The target, a response regulator receiver domain-containing protein from Micromonosporaceae: MSHIVAADDDPGIRRVVERVLTRAGHTVDLCSDGHELISEVRSQHPDAVVTDNEMPGITGLQARAELLTTPDTADIPVVMATGSVTPEQAAETLQNGDRIVHKPFQPSELRDAVQDVLIHRRPRQA

The starting nanobody, numbered sequentially along its chain: QVQLVESGGGSVQAGGSLRLSCAASGNIRNLKFMGWFRQGPGKEREGVASINLGDGTTYYTDSVKGRFTISQDNAKNTIYLQMNSLKPEDTAMYFCAGLEIIYEGDEVINLKLYWGRGTQVTVSS

Structure prediction before any mutation:
Amino acid sequence: MSHIVAADDDPGIRRVVERVLTRAGHTVDLCSDGHELISEVRSQHPDAVVTDNEMPGITGLQARAELLTTPDTADIPVVMATGSVTPEQAAETLQNGDRIVHKPFQPSELRDAVQDVLIHRRPRQA
Amino acid sequence: QVQLVESGGGSVQAGGSLRLSCAASGNIRNLKFMGWFRQGPGKEREGVASINLGDGTTYYTDSVKGRFTISQDNAKNTIYLQMNSLKPEDTAMYFCAGLEIIYEGDEVINLKLYWGRGTQVTVSS
């Protein structure tokens, strides 16, 4: 059970994301743009973020950059839901501890990506 | 392509001070932020402090505000973490991190996070 903040400017996609993640046992707060996303992450400190890249105001990558620059939000992993990504972008996203879910996505793809970033966030037992 | 090397860790009694250094080398042209994370025994890694290399703006997690100061020496491509009034709960492996931001025009098109190997800080009571 984890707390997720999710952003997408499409109301239909927001509803799908909420339904998928709630059924997986997570609580979800929804945002409609990148500025709202950053504000909610800073106030709520979720366990993970789900965001579209193409949003009004600022992009998901810009929002990710802002979260990484602040110590209190830098450790929160991100699942980027996007229509396209270069191989270089995909490789570096994974190396940063984040995940990409390609649009259009199946519910299981979103659920599994969120689980992956939550698992990799935990410290290893000695 | 970016290498980060920490130094300055060690053991100190509670109330003492230490100064960590992190030197950046390699292709640092797009390195925009640097900072410190720490991981204590059995804990998740947490952010401690960061600095915008361009304008010098600093950020701190609440538990270190007033005790820790992050700074930079642009000529040496190095950041520092001055740690004062150290407490046993500050005991951790401290990691330097650097954030590279890649632009195409005005758009952020990629991010690359680099990590140092870490330096141990141990604060005894």
């Amino acid at each position: 059970m984890s707390h997720i903040v999710a952003a997408d400017d499409d109301p239909g996609i927001r509803r799908v994301v909420e339904r998928v993640l709630t059924r997986a046992g997570h609580t979800v707060d929804l945002c409609s743009d990148g500025h709202e996303l950053i504000s909610e992450v800073r106030s709520q400190h979720p366990d993970a973020v789900v965001t579209d890249n193409e949003m009004p105001g600022i992009t998901g990558l810009q929002a990710r950059a802002e979260l990484l620059t602040t110590p209190d939000t830098a450790d929160i992993p991100v699942v980027m839901a996007t229509g396209s990504v270069t191989p270089e972008q995909a490789a570096e996203t994974l190396q940063n501890g984040d995940r990409i879910v390609h649009k259009p996505f199946q519910p299981s793809e979103l659920r599994d990506a969120v689980q992956d970033v939550l698992i990799h966030r935990r410290p290893r037992q000695a | 392509q970016v290498q980060l090397v920490e130094s300055g860790g060690g053991s100190v009694q509670a109330g003492g001070s230490l100064r960590l250094s992190c030197a950046a080398s390699g292709n640092i042209r797009n390195l925009k932020f640097m900072g410190w994370f720490r991981q204590g025994p059995g804990k998740e890694r947490e952010g401690v402090a960061s600095i915008n290399l361009g304008d010098g703006t600093t950020y701190y997690t609440d538990s270190v505000k007033g005790r820790f100061t992050i700074s930079q020496d642009n000529a040496k491509n190095t950041i520092y973490l001055q740690m004062n009034s150290l407490k046993p709960e500050d005991t951790a492996m401290y990691f330097c991190a650097g954030l590279e931001i890649i632009y195409e025009g005005d758009e952020v098109i990629n991010l690359k996070l680099y990590w140092g190997r870490g330096t141990q800080v141990t604060v005894s009571s």

The site had a helical part, including the target's L61 to T69, Q89, E92 and N96, and a loop running from T70 to D75. The binder's CDR3 lay against the helices, while CDR1, CDR2 and the framework met T69 and the loop. All structures and binding outcomes here were computed by a model, and none was measured.

The first mutant, L to S at position 111 in CDR3, was predicted to leave the binder far less able to bind. L111 had rested against the target's L61, R64 and A65, with a backbone hydrogen bond to N96. With serine, the model found no reliable binding pose. A small hydroxyl side chain probably could not replace leucine's nonpolar bulk.

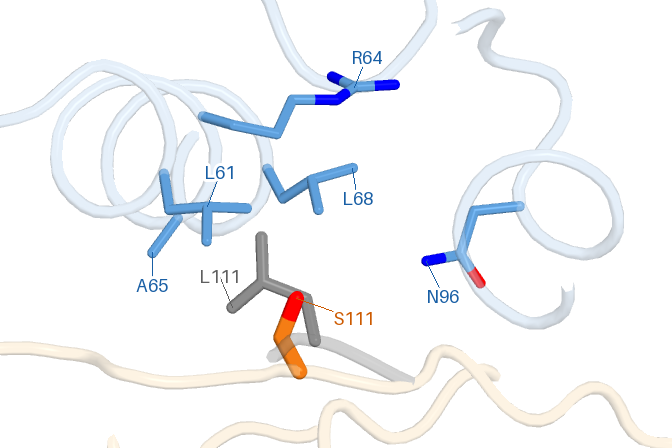
L to S at position 111, overlaid on the earlier pose near target L61, R64, A65, L68 and N96, with the old side chain gray, the new one orange and target residues blue. In every panel, a dashed line is a polar contact in that particular model; the text counts only contacts that most of the models share.

Two CDR3 substitutions, V to R at position 108 and L to K at position 113, gave a binder likely much looser than the incumbent. V108 had touched the target's L61 and Q62, and the backbone of L113 had bonded to target N96. The mutant had no convincing placement. Both changes put charge in place of hydrocarbon, and either could have been responsible.

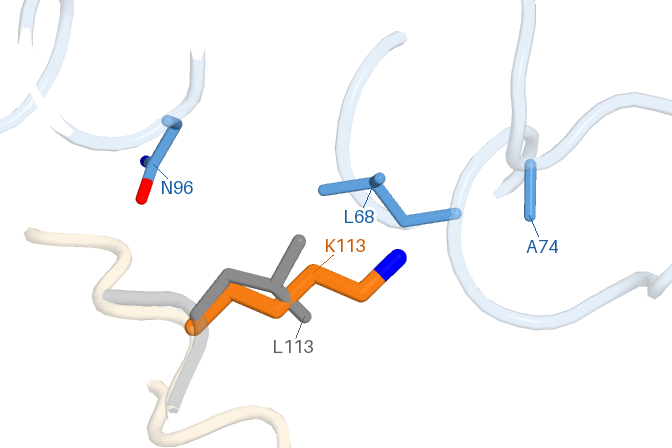
L to K at position 113, overlaid on the earlier pose near target L68, A74 and N96.

With K to R at position 32 in CDR1 and E to R at position 107 in CDR3, the mutant was expected to bind about as well. Neither original residue had a stable contact, and R32 made none either. R107 formed a salt bridge with the target's E54, but ion pairs exposed to water often contribute little. Neither substitution was kept.

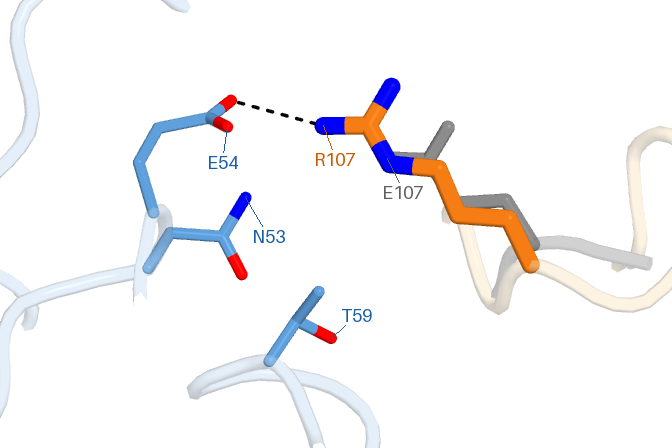
E to R at position 107, with target N53, E54 and T59.

Under L to Q at position 111, predicted affinity fell steeply. Leucine's fit against the target's L61, R64 and A65 gave way to an uncertain pose. Glutamine is much closer to leucine in size than serine is, which suggested that its polar amide suited this patch poorly.

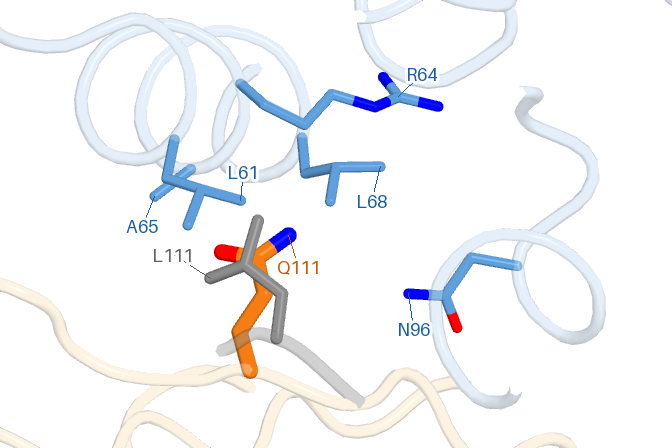
L to Q at position 111, overlaid on the earlier pose near target L61, R64, A65, L68 and N96.

Changing L to V at position 111 was also thought to leave the binder much less able to bind. The model could not settle on a complex. Valine is nonpolar but shorter and branched next to the backbone, so covering the target's L61, R64 and A65 apparently took leucine's reach and shape as well.

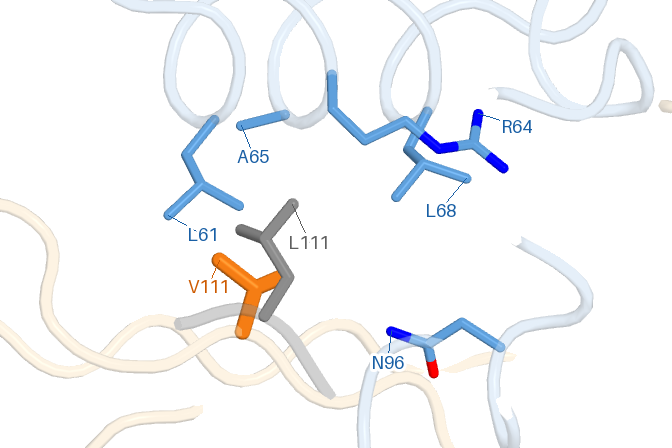
L to V at position 111, overlaid on the earlier pose near target L61, R64, A65, L68 and N96.

For Y to R at position 59 in CDR2, the prediction was a tighter binder than the incumbent. Tyrosine had only leaned on the target's P71. Arginine kept that contact and added a salt bridge to target E66 and a hydrogen bond to T70. Its long stem and charged tip seemed to serve both the proline and its polar neighbors, outweighing the nearby positive charge of target R42. This mutant became the incumbent.

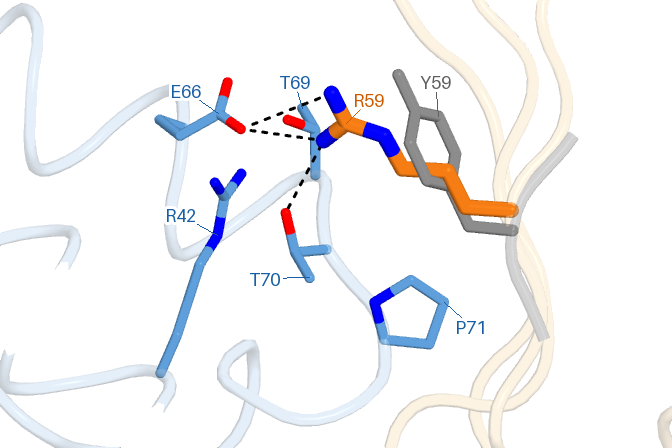
Y to R at position 59, with target R42, E66, T69, T70 and P71.

The mutant combining F to W at position 33 in CDR1 with L to V at position 99 in CDR3 was modelled to bind far worse. In the incumbent, F33 sat against the target's T69 and L99 against its A65. No dependable pose remained. The larger ring may have crowded the helix, or the shorter valine may have left a gap.

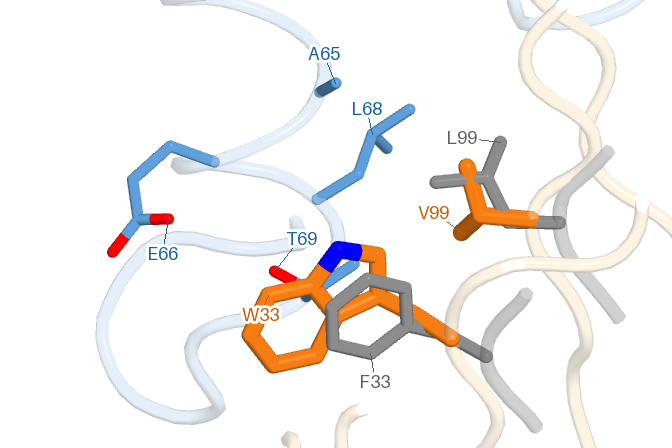
F to W at position 33 and L to V at position 99, with target A65, E66, L68 and T69.

Under S to V at position 50 in CDR2 and Y to K at position 114 in CDR3, computed affinity went up. S50 had hydrogen bonded to the backbone of target T69, whereas valine nestled against T69 and P71. The binder's R59 now bonded to that backbone, and its E44 gained contact with target P123. Position 114 had no lasting contact before or after. Better nonpolar packing at 50 was a plausible explanation, although the substitutions were never separated. Both joined R59 in the new incumbent.

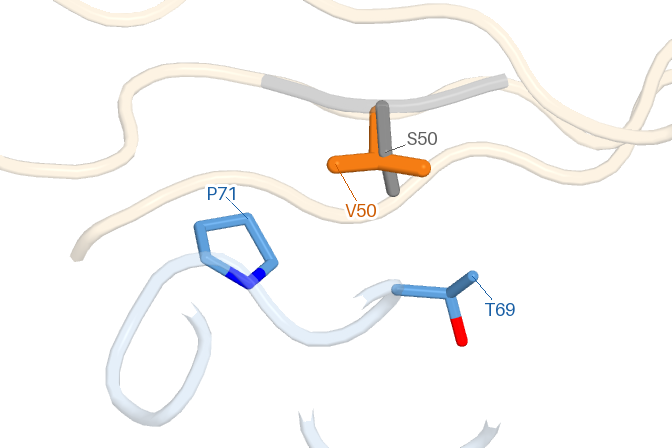
S to V at position 50, with target T69 and P71.

Together, R to T at position 59 and V to W at position 108 were expected to leave the binder far less able to bind. R59 had engaged the target's E66, T69, T70 and P71, and V108 its L61 and Q62. The mutant could not be placed with confidence. Threonine lacks arginine's length and charge, and tryptophan may have been too large, but the blame could not be divided.

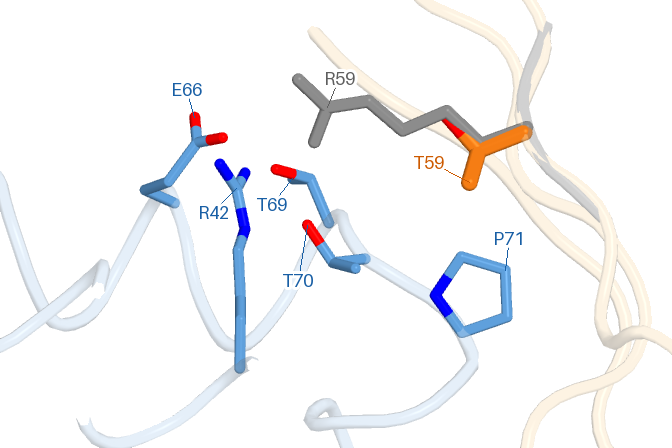
R to T at position 59, overlaid on the earlier pose near target R42, E66, T69, T70 and P71.

With L to F at position 113, the binder was likely looser than the incumbent. Phenylalanine retained the backbone hydrogen bond to target N96 and added side-chain contact with L68 and N96. However, the binder's L111 lost its own backbone bond to N96. The ring may have nudged CDR3 out of position, costing more than it gained.

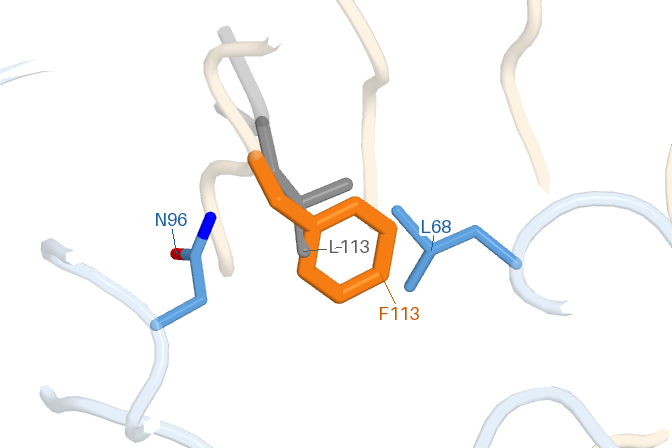
L to F at position 113, with target L68 and N96.

The mutant with L to H at position 111 was predicted to bind much worse. Where leucine had covered the target's L61, R64 and A65, histidine yielded no trustworthy pose. Its flat, polar ring presumably matched neither the shape nor the chemistry of the patch.

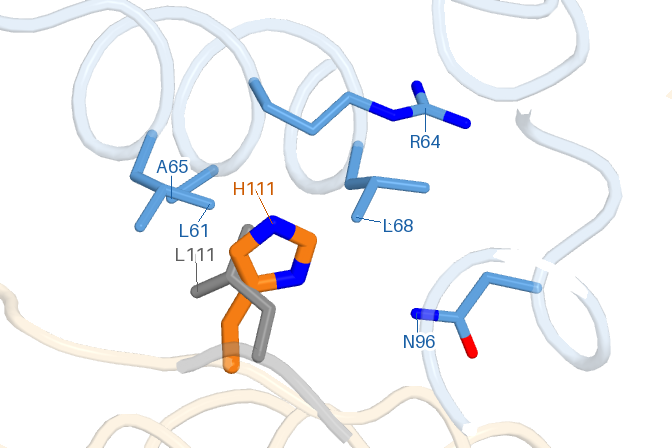
L to H at position 111, overlaid on the earlier pose near target L61, R64, A65, L68 and N96.

Under N to D at position 110 in CDR3, modelled affinity dropped sharply. N110 had lain against the target's Q89, and with aspartate the binding mode became uncertain. The two side chains are nearly the same shape, so the likely cause was the new negative charge, perhaps repelled by target E92.

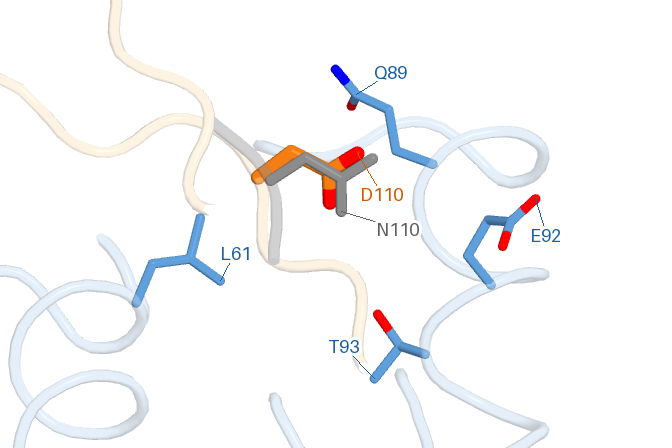
N to D at position 110, with target L61, Q89, E92 and T93.

Changing V to W at position 50 was thought to leave the binder far less able to bind. Like valine, tryptophan touched the target's T69 and P71, and it also reached L68 and hydrogen bonded to its backbone. These contacts did not explain the loss, though the bulky ring may have strained the surrounding fit.

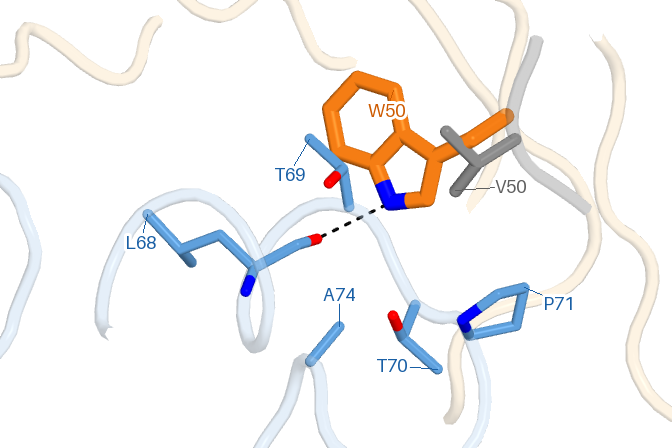
V to W at position 50, with target L68, T69, T70, P71 and A74.

Pairing L to M at position 99 with L to F at position 111 gave a binder predicted to be much looser. M99 preserved the incumbent's contacts with target A65 and L68. F111 still met L61, R64 and A65 and reached L68, but lost the backbone bond to N96, while the binder's V108 came away from target L61. A displaced CDR3 would fit these losses, though methionine could have contributed as well as the ring.

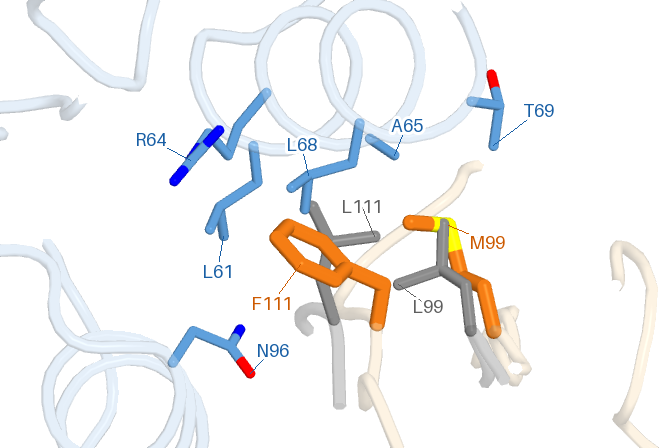
L to M at position 99 and L to F at position 111, with target L61, R64, A65, L68, T69 and N96.

The mutant with R to S at position 59 and N to F at position 110 was computed to bind far worse. Serine kept only the contact with target P71, giving up the salt bridge to E66 and the hydrogen bonds to T69 and T70. F110 lay on target E92 instead of Q89. Elsewhere, the binder's L99 left target A65, and its L111 lost the bond to N96. Both regions suffered, so neither substitution could be singled out.

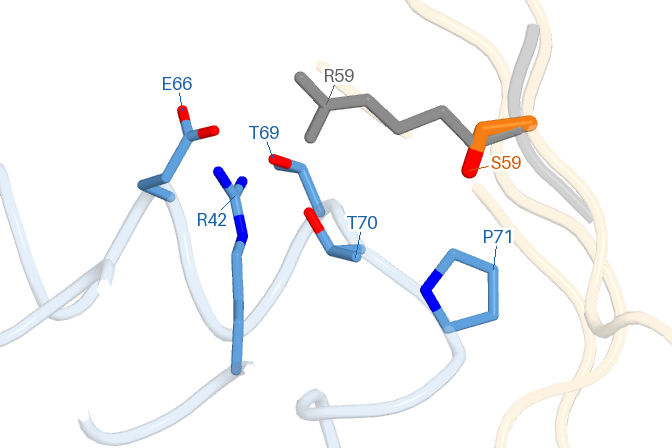
R to S at position 59, with target R42, E66, T69, T70 and P71.

The best design overall carried Y to R at position 59, S to V at position 50 and Y to K at position 114. It was predicted to bind far better than the starting nanobody, with a confidently modelled interface.

Its sequence: QVQLVESGGGSVQAGGSLRLSCAASGNIRNLKFMGWFRQGPGKEREGVAVINLGDGTTRYTDSVKGRFTISQDNAKNTIYLQMNSLKPEDTAMYFCAGLEIIYEGDEVINLKLKWGRGTQVTVSS

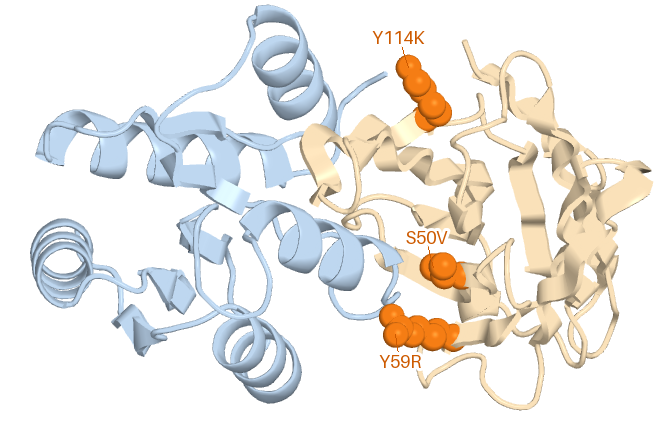
The whole final complex, with the target pale blue, the binder pale orange and side chains that differ from the start as orange spheres.

Against this target, the predictions favored a CDR3 that fitted the helices closely. Binder position 111 wanted leucine over the target's L61, R64 and A65, and shorter, polar or aromatic replacements all fared badly. The backbone bonds from binder 111 and 113 to target N96 appeared worth protecting, with leucine preferred to phenylalanine at 113 and neutral asparagine to aspartate at 110. The binder's F33, L99 and V108 supplied further nonpolar contact, though they were changed only in pairs. Its framework F37, E44 and T61 met target A74, R121 and D72 respectively, and went untested.

In CDR2, the predictions favored arginine at 59, reaching the target's E66, T69, T70 and P71, and a compact nonpolar residue at 50, where valine was tested only alongside K114. They argued against tryptophan at 50 and against adding bulk merely to gain contacts, since the larger rings tried at 50 and 113 touched more of the target yet lowered predicted affinity.